# Side-chain substitutions in a minibinder for glyoxal reductase

The target is glyoxal reductase from Bacillota.

Target sequence: MVRAIGVSNFQPDRLMDLIIHHEVVPAVNQIEIHPFYQQTESTEFMKKYNIQPESWGPFAEGRNNIFQNEVLVSIAKEYDKTVAQVILRWLIQRGIVTIPKTVHKERMIENISIFDFELSQEDMEKIATLDTKKSLFLSHNDPETVKWLGTLKFDA

Starting binder sequence: GPPPRRRTFTFNEDGVEITVIVVRDPNGRFDIVVAAEDGNLLLAEVPRRRAEVVLRVNLRNMFGMSPDHIERVLEAVR

A model of the two together, with the target as the first chain:
Amino acid sequence: MVRAIGVSNFQPDRLMDLIIHHEVVPAVNQIEIHPFYQQTESTEFMKKYNIQPESWGPFAEGRNNIFQNEVLVSIAKEYDKTVAQVILRWLIQRGIVTIPKTVHKERMIENISIFDFELSQEDMEKIATLDTKKSLFLSHNDPETVKWLGTLKFDA
Amino acid sequence: GPPPRRRTFTFNEDGVEITVIVVRDPNGRFDIVVAAEDGNLLLAEVPRRRAEVVLRVNLRNMFGMSPDHIERVLEAVR
């Protein structure tokens, strides 16, 4: 029997605490990732330890005029895509699972129509300039933001 | 190399339609889409074991899929 566990909102220091003191390596860690909080250091850490980063809030819930951001709009026009599609493509090119939410079928189709284009390295670098390195939704170092997503049992 | 292999699944879980698309490329890496009315899950170019882990954690937790339906999807990444 093999168990896979998920956690959310664990930063590298808390991930190391799990690994060292509890001998548990989470399979996935769901964290806030969007163009204004890109979590480059955390995702590089997770890849080193084979922890899959998953992005919640990929559109920052519309904050900071994300859909009218000049850099994102300019890139979207270049590929004849929407800003939302650019953000999702940017995430998957970084090896990040993305979890966009919608209640509208048209936006569901738009969200999954991201496998027919690829952002250039120049585009990826332009998006990197948007990183404020500050969370929009969570207090820094607040221990109550972390949680377990569950333990699943399966045969390996 | 061998051509990409695409598998598409459609499930009904308690009245919610869930579509899962799994594409295996010639290098044995996977693109995965899970699409449902209340959310999507997307990843690209991941190795087999990573794809399996992501699916096992998220299909039940996020999409409420039954174990039998999850196992059918997992056959596509094996």

Every binding outcome here is computed from predicted structures, and nothing is measured.

## Step 1: L42F+V57S

Where does L42F+V57S stand relative to the starting binder, our first reference? It is predicted to fall behind. On binder strand 4, F42 keeps leucine's backbone hydrogen bond to target T98, but trades packing against T98, I112 and F115 for L88, N111 and I114. On the binder's helix, S57 touches target L152 instead of V28. Either substitution could be disturbing a hydrophobic fit.

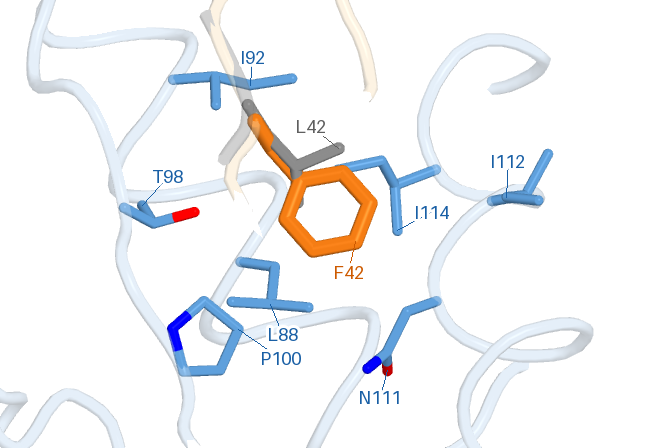
L42F among target L88, T98, P100, I112 and I114, with the old side chain gray, the new one orange and target residues blue. Here and below, any dashes link polar atoms that lie close in one sampled model; only those that persist from model to model count as bonds in the text.

## Step 2: N58Y

Does N58Y favour or disfavour binding? It strongly disfavours predicted binding. In the reference, this helix asparagine hydrogen-bonds to target E54. The tyrosine variant cannot be placed reliably on the target, so its contacts are unknown, though the ring may be too large for the site.

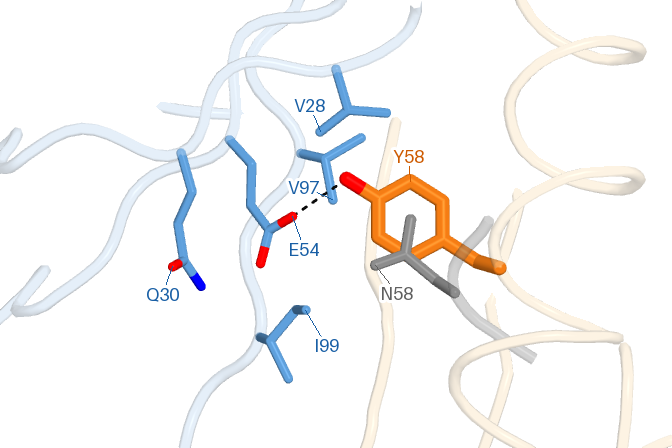
N58Y with target V28, Q30, E54, V97 and I99.

## Step 3: D38T

Does D38T make the binder stick better? No, modelled binding stays roughly where it was. The loop aspartate only grazes target K101 and T102, and threonine grazes T102 alone. With so little contact, the charge seems to matter little.

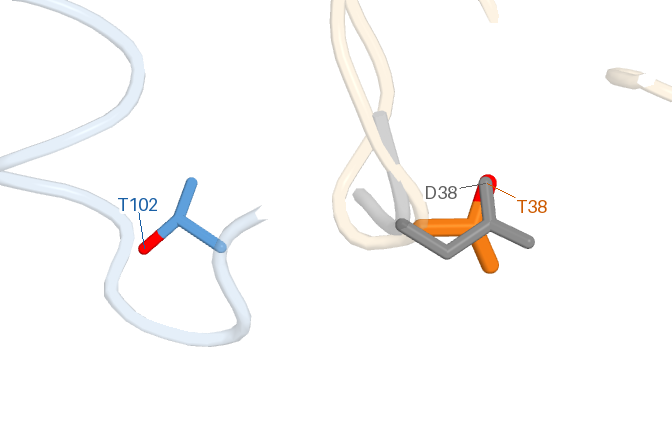
D38T beside target T102.

## Step 4: N58D

Is N58D expected to enhance or reduce affinity? It is expected to do neither. The hydrogen bond to target E54 gives way to a close approach of negative charges, and binder N40 and R50 lose their hydrogen bonds too. These changes look unfavourable, so the contacts do not explain the tolerance.

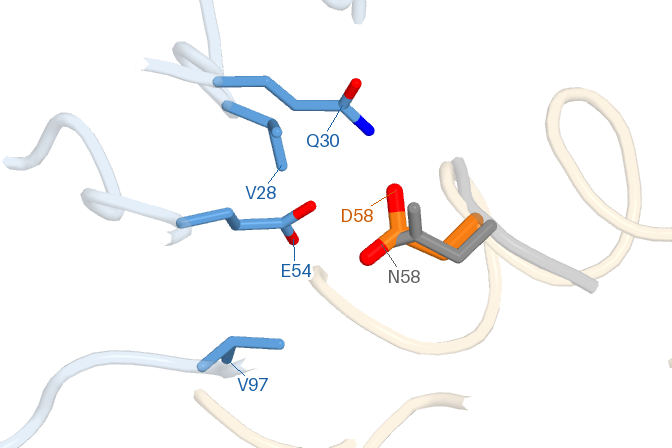
N58D with target V28, Q30, E54 and V97.

## Step 5: V54A

How does V54A compare with the reference? Its predicted binding is weaker. The helix valine rests against target Q52 and V97, whereas alanine merely brushes target E54. Binder R50 also loses its hold on target Q52 and its hydrogen bond to N50. Alanine is probably too small to fill this spot.

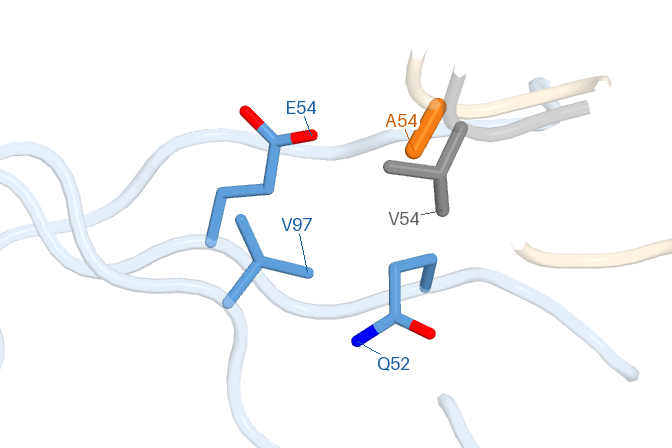
V54A facing target Q52, E54 and V97.

## Step 6: L42S+V53Y

Does L42S+V53Y help or hinder binding? It is predicted to hinder it badly, and no dependable bound arrangement emerges. In the reference, binder L42 nestles among target T98, P100, I112 and F115, while binder V53 meets target A27. A small polar serine in that largely hydrophobic pocket is a plausible problem, but so is the bulky tyrosine.

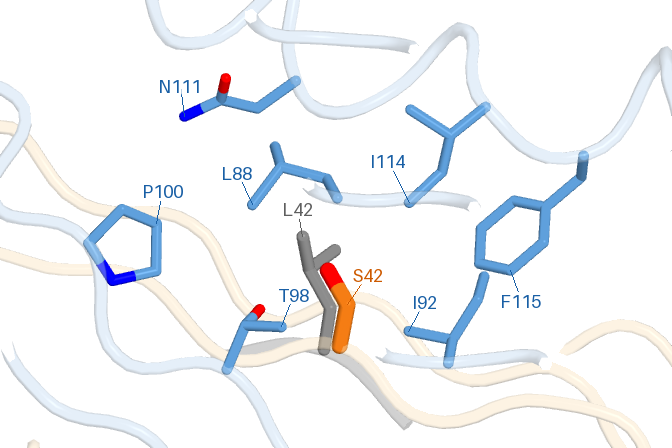
L42S with target L88, T98, P100, I114 and F115.

## Step 7: N40F

Does N40F tighten the binder's grip? No, it makes computed binding worse. Phenylalanine keeps the backbone hydrogen bond and packing with target P100, but its ring cannot replace asparagine's hydrogen bond to target N111. Binder L42 also stops packing against target T98 and P100. That may matter more, since step 4 loses the N111 bond without an evident cost.

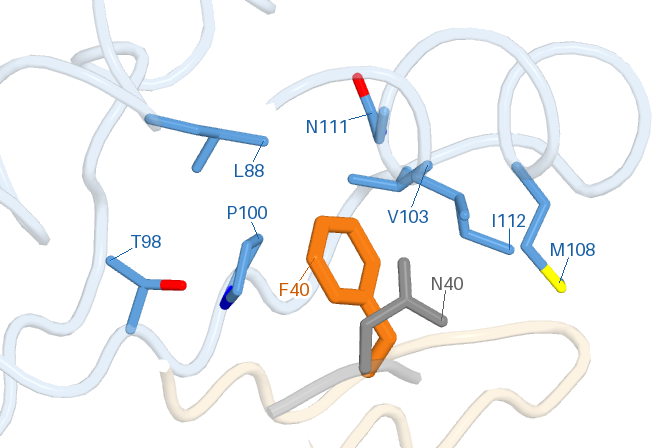
N40F among target T98, P100, M108 and N111.

## Step 8: V33E+G39Y

Should V33E+G39Y raise or lower affinity? It is expected to lower it. On binder strand 3, V33 covers target I112 and F115, while glutamate only skims target R3 in a shifted pose. Binder Y39 makes no lasting contact where glycine lay lightly against target P100, K101 and T102. A charge probably suits the hydrophobic patch poorly, though the tyrosine may share the blame.

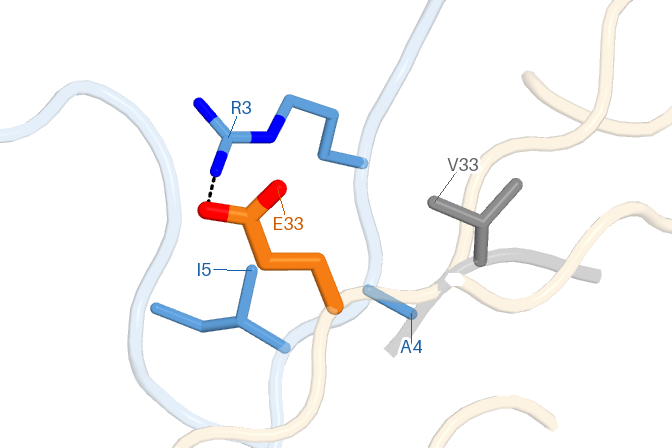
V33E near target R3, A4 and I5, with the old binder laid onto the new pose.

## Step 9: G39M+R50Q

Where does G39M+R50Q rank? It is predicted to be level with the reference. Binder M39 gains packing against target I99 and K101, and binder D38 gains a backbone hydrogen bond to target T102. On the helix, Q50 gives up arginine's hydrogen bond to target N50 and its close fit with N50 and Q52. Gains and losses may cancel.

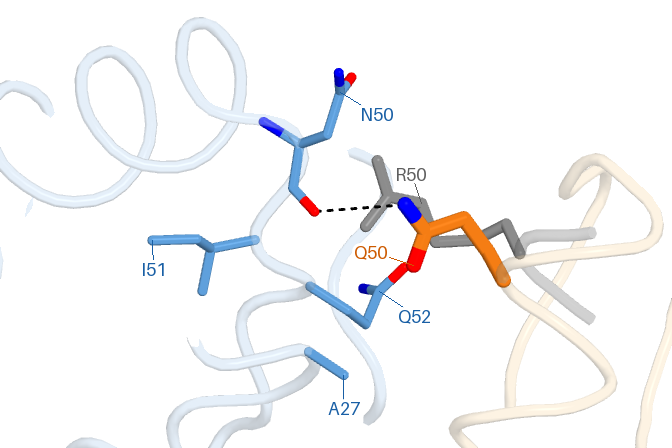
R50Q with target A27, N50, I51 and Q52.

## Step 10: V46L

Is V46L favourable or unfavourable for binding? It strongly favours predicted binding and becomes the new reference. Valine on strand 4 has no consistent target contact, while the longer leucine just reaches target Q52 and V97. It may fill space beside binder V54, which meets the same residues. Still, such light contact, with losses at binder N40, L42 and R50, does not explain so large a gain.

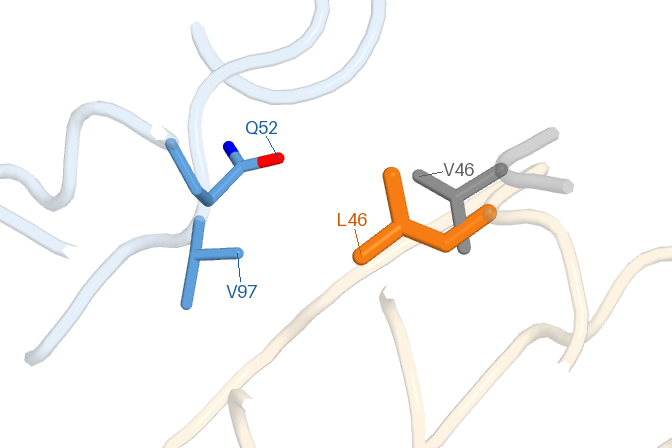
V46L beside target Q52 and V97.

## Step 11: E37S

Does adding E37S make the V46L binder stick better? No, predicted binding hardly moves. The loop glutamate brushes target T102 and V103, and serine brushes K105 instead. Like its neighbour in step 3, this position seems too peripheral to count for much.

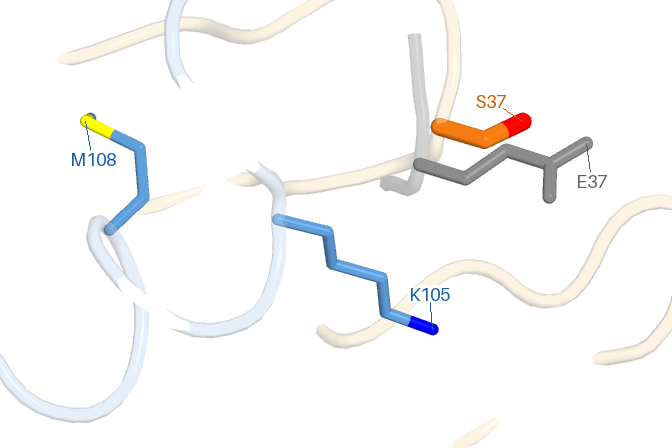
E37S near target K105 and M108.

## Step 12: D25R+A44V

Is D25R+A44V expected to be affinity-enhancing or affinity-reducing? It is expected to be enhancing, and both substitutions join V46L in the reference. On binder strand 2, R25 hydrogen-bonds to the backbone of target F115, where aspartate had no stable contact. Binder V44 lies against target V97, whereas alanine faced I92 and F115.

The pose also shifts, with strand 4 sliding by about a residue. Binder L41 now meets target P100, L42 moves to target V97, and L43 takes over the pocket and backbone hydrogen bond at target T98. Binder G39 and N40 gain hydrogen bonds to target T102 and K101, respectively. This new register may underlie the gain, but neither substitution can be credited alone.

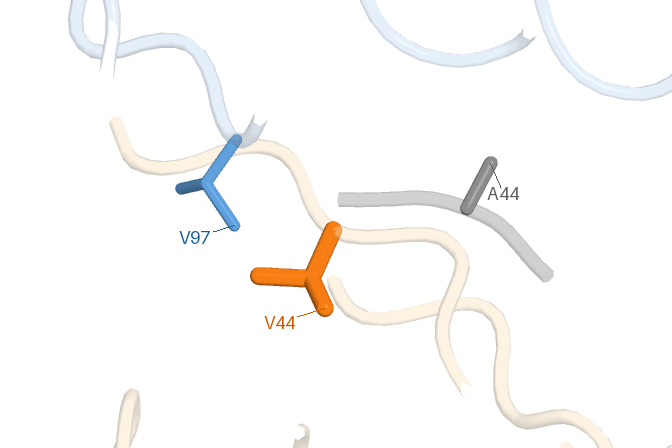
A44V beside target V97, with the old binder laid onto the new pose.

## Step 13: V54L+N58H

Where does V54L+N58H stand against this reference? It is predicted to be far behind. Binder L54 keeps target Q52 but exchanges V97 for V28. Binder H58 also presses on V28, retaining the hydrogen bond to target E54 but losing the one to Q30. The pose shifts, and binder L42 pairs with target T98 again. Together, the larger side chains may push the binder out of its new register.

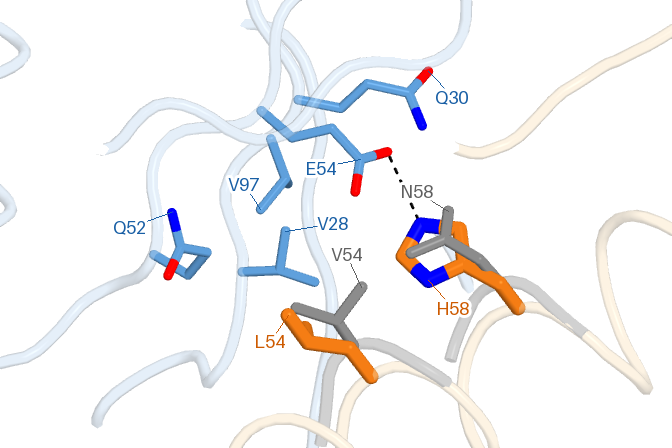
V54L+N58H with target V28, Q30, Q52, E54 and V97.

## Step 14: N27R

Does N27R work for or against binding? In the prediction it does neither. Neither asparagine nor arginine makes sustained contact from this binder loop, so the added charge presumably has no partner on the target.

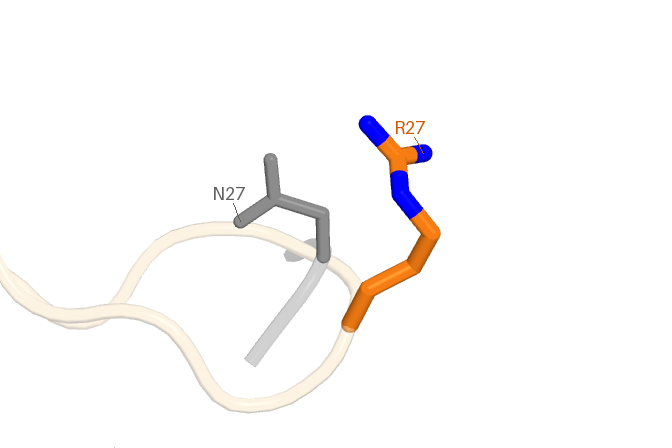
N27R, with no target residue close enough to draw.

## Step 15: R25A+L43F

Does R25A+L43F improve the binder's hold? No, modelled binding is much worse. Alanine cannot make arginine's hydrogen bond to target F115. Binder F43 sits on target V97, giving up leucine's pocket of L88, T98, P100 and I114 and its backbone bond to T98. The pose shifts, and the hydrogen bonds to target K101 and T102 disappear. The missing arginine, the larger ring or both could be responsible.

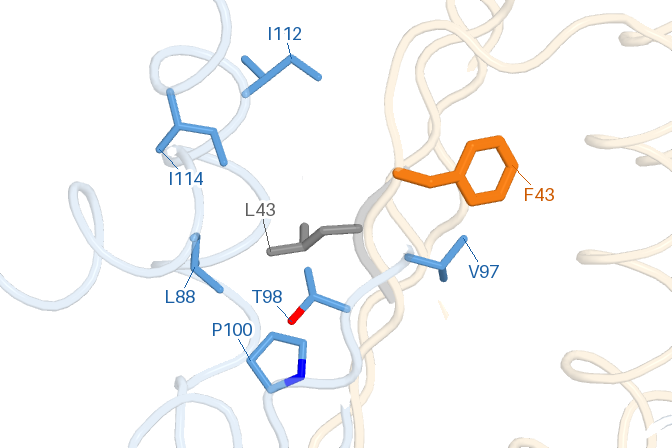
L43F among target L88, V97, T98, P100 and I114.

## Step 16: N61S

Should N61S strengthen or weaken affinity? It is expected to do neither. Binder N61 only grazes target L149, and serine settles more closely against it. This small contact apparently adds too little to matter.

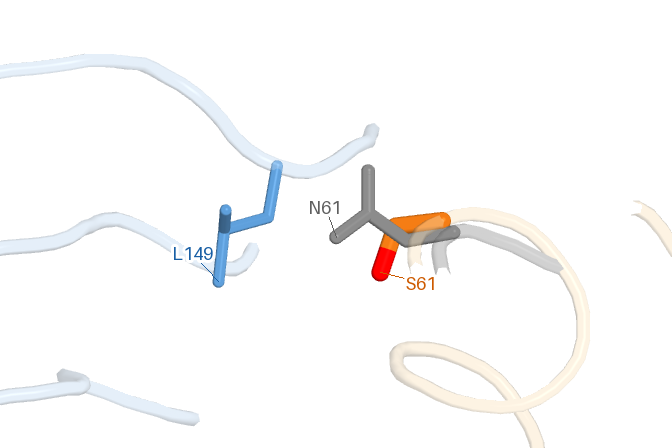
N61S beside target L149.

## Step 17: V57L

How does V57L rank against the reference? The two are level in predicted binding. Valine and leucine both rest against target V28 and L152, which suggests that this helix position has room for a slightly larger hydrophobic residue but gains nothing from it.

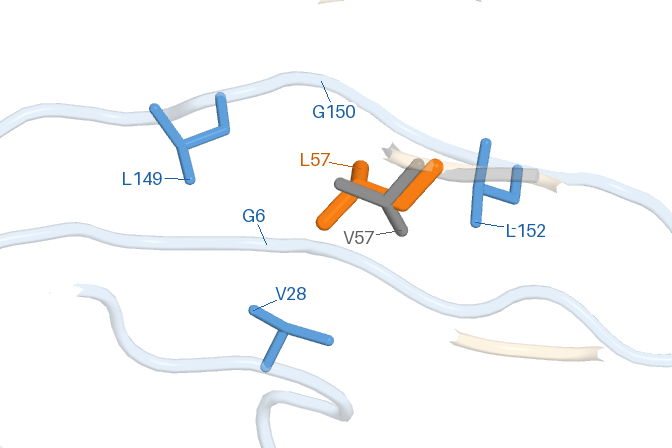
V57L with target G6, V28, L149 and L152.

## Step 18: L41K+L42F

Does L41K+L42F favour or disfavour binding? It heavily disfavours computed binding. Binder K41 keeps target P100 and adds T102, while binder F42 stays on target V97. The losses lie nearby: binder N40, L43 and L46 let go of target K101, L88 and V97, respectively. The added charge or bulk may unsettle the strand. L42F also appears in the weaker variant of step 1, but is never tested alone.

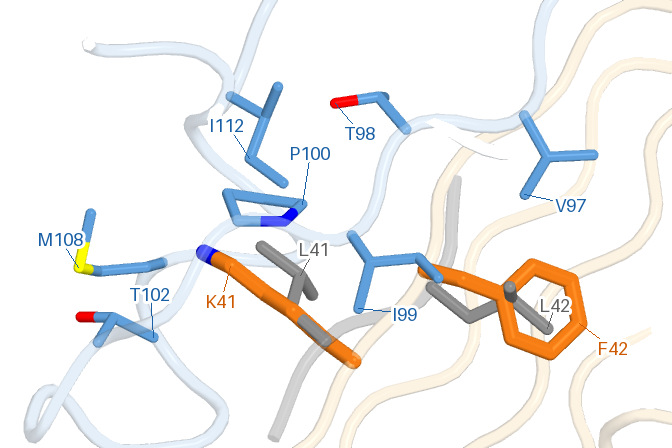
L41K+L42F with target V97, T98, P100 and T102.

## Step 19: L41Y

Does L41Y make the binder stick better? No, predicted binding stays about the same. Tyrosine keeps leucine's packing against target P100, adds a backbone hydrogen bond to it, and reaches M108 and N111. Binder L46 loses contact with target V97, which may offset those gains. The reference is unchanged.

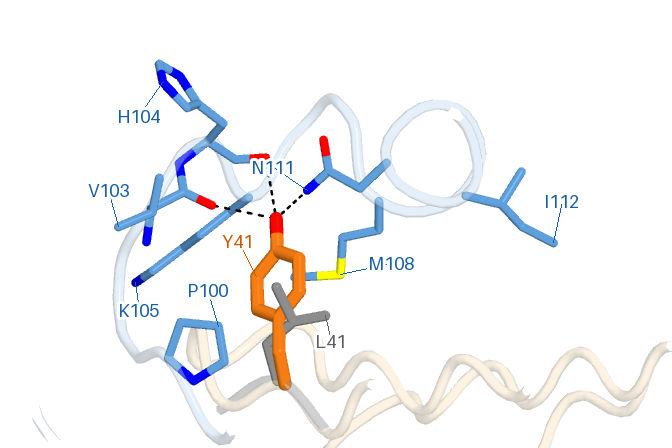
L41Y among target P100, M108, N111 and I112.

## The best design and what this target wants

The best design carries D25R+A44V+V46L. It is predicted to bind far better than the start, and its interface is modelled with confidence.

Final binder sequence: GPPPRRRTFTFNEDGVEITVIVVRRPNGRFDIVVAAEDGNLLLVELPRRRAEVVLRVNLRNMFGMSPDHIERVLEAVR

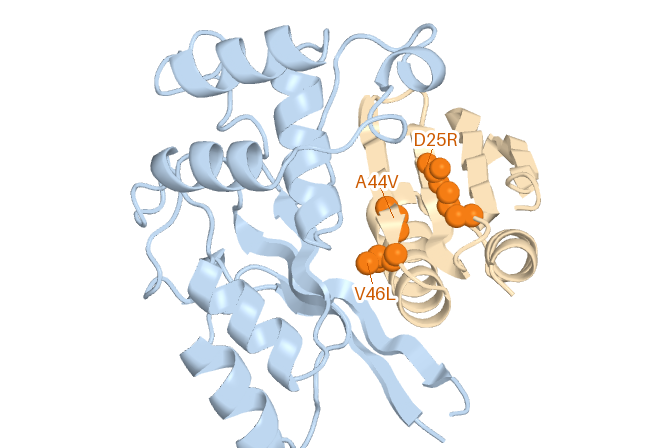
The final complex, with the target pale blue, the binder pale orange and the side chains of D25R+A44V+V46L as orange spheres.

The predictions favour a binder strand that makes backbone hydrogen bonds to target T98 and T102 and carries medium-sized aliphatic side chains. Binder L43 fills the pocket formed by target L88, T98, P100 and I114, while binder L42, V44 and L46 gather around target V97. Leucine at 46 is the only substitution predicted to help on its own. Binder position 41, against target P100, accepts leucine or tyrosine.

Around this strand, the favoured design keeps hydrophobic V33 against target I112 and F115. Its polar residues have specific partners: binder R25 reaches the backbone of target F115, N40 bonds to target K101, and E45 forms a salt bridge with target R89. R25 is only tested alongside other changes, and E45 is never varied.

On the binder's helix, the predictions favour valine at 54 against target Q52 and V97, valine or leucine at 57, and a compact polar residue at 58, where asparagine bonds to target Q30 and E54. They argue against alanine at 54, tyrosine at 58 and phenylalanine at strand position 40, all tested in the starting register. Paired substitutions suggest further caution with extra bulk at 54 and 58, phenylalanine at 42 or 43, serine in the hydrophobic pocket, and charge at 33 or 41. The substitutions tried at binder positions 27, 37, 38 and 61 leave predicted binding essentially unchanged.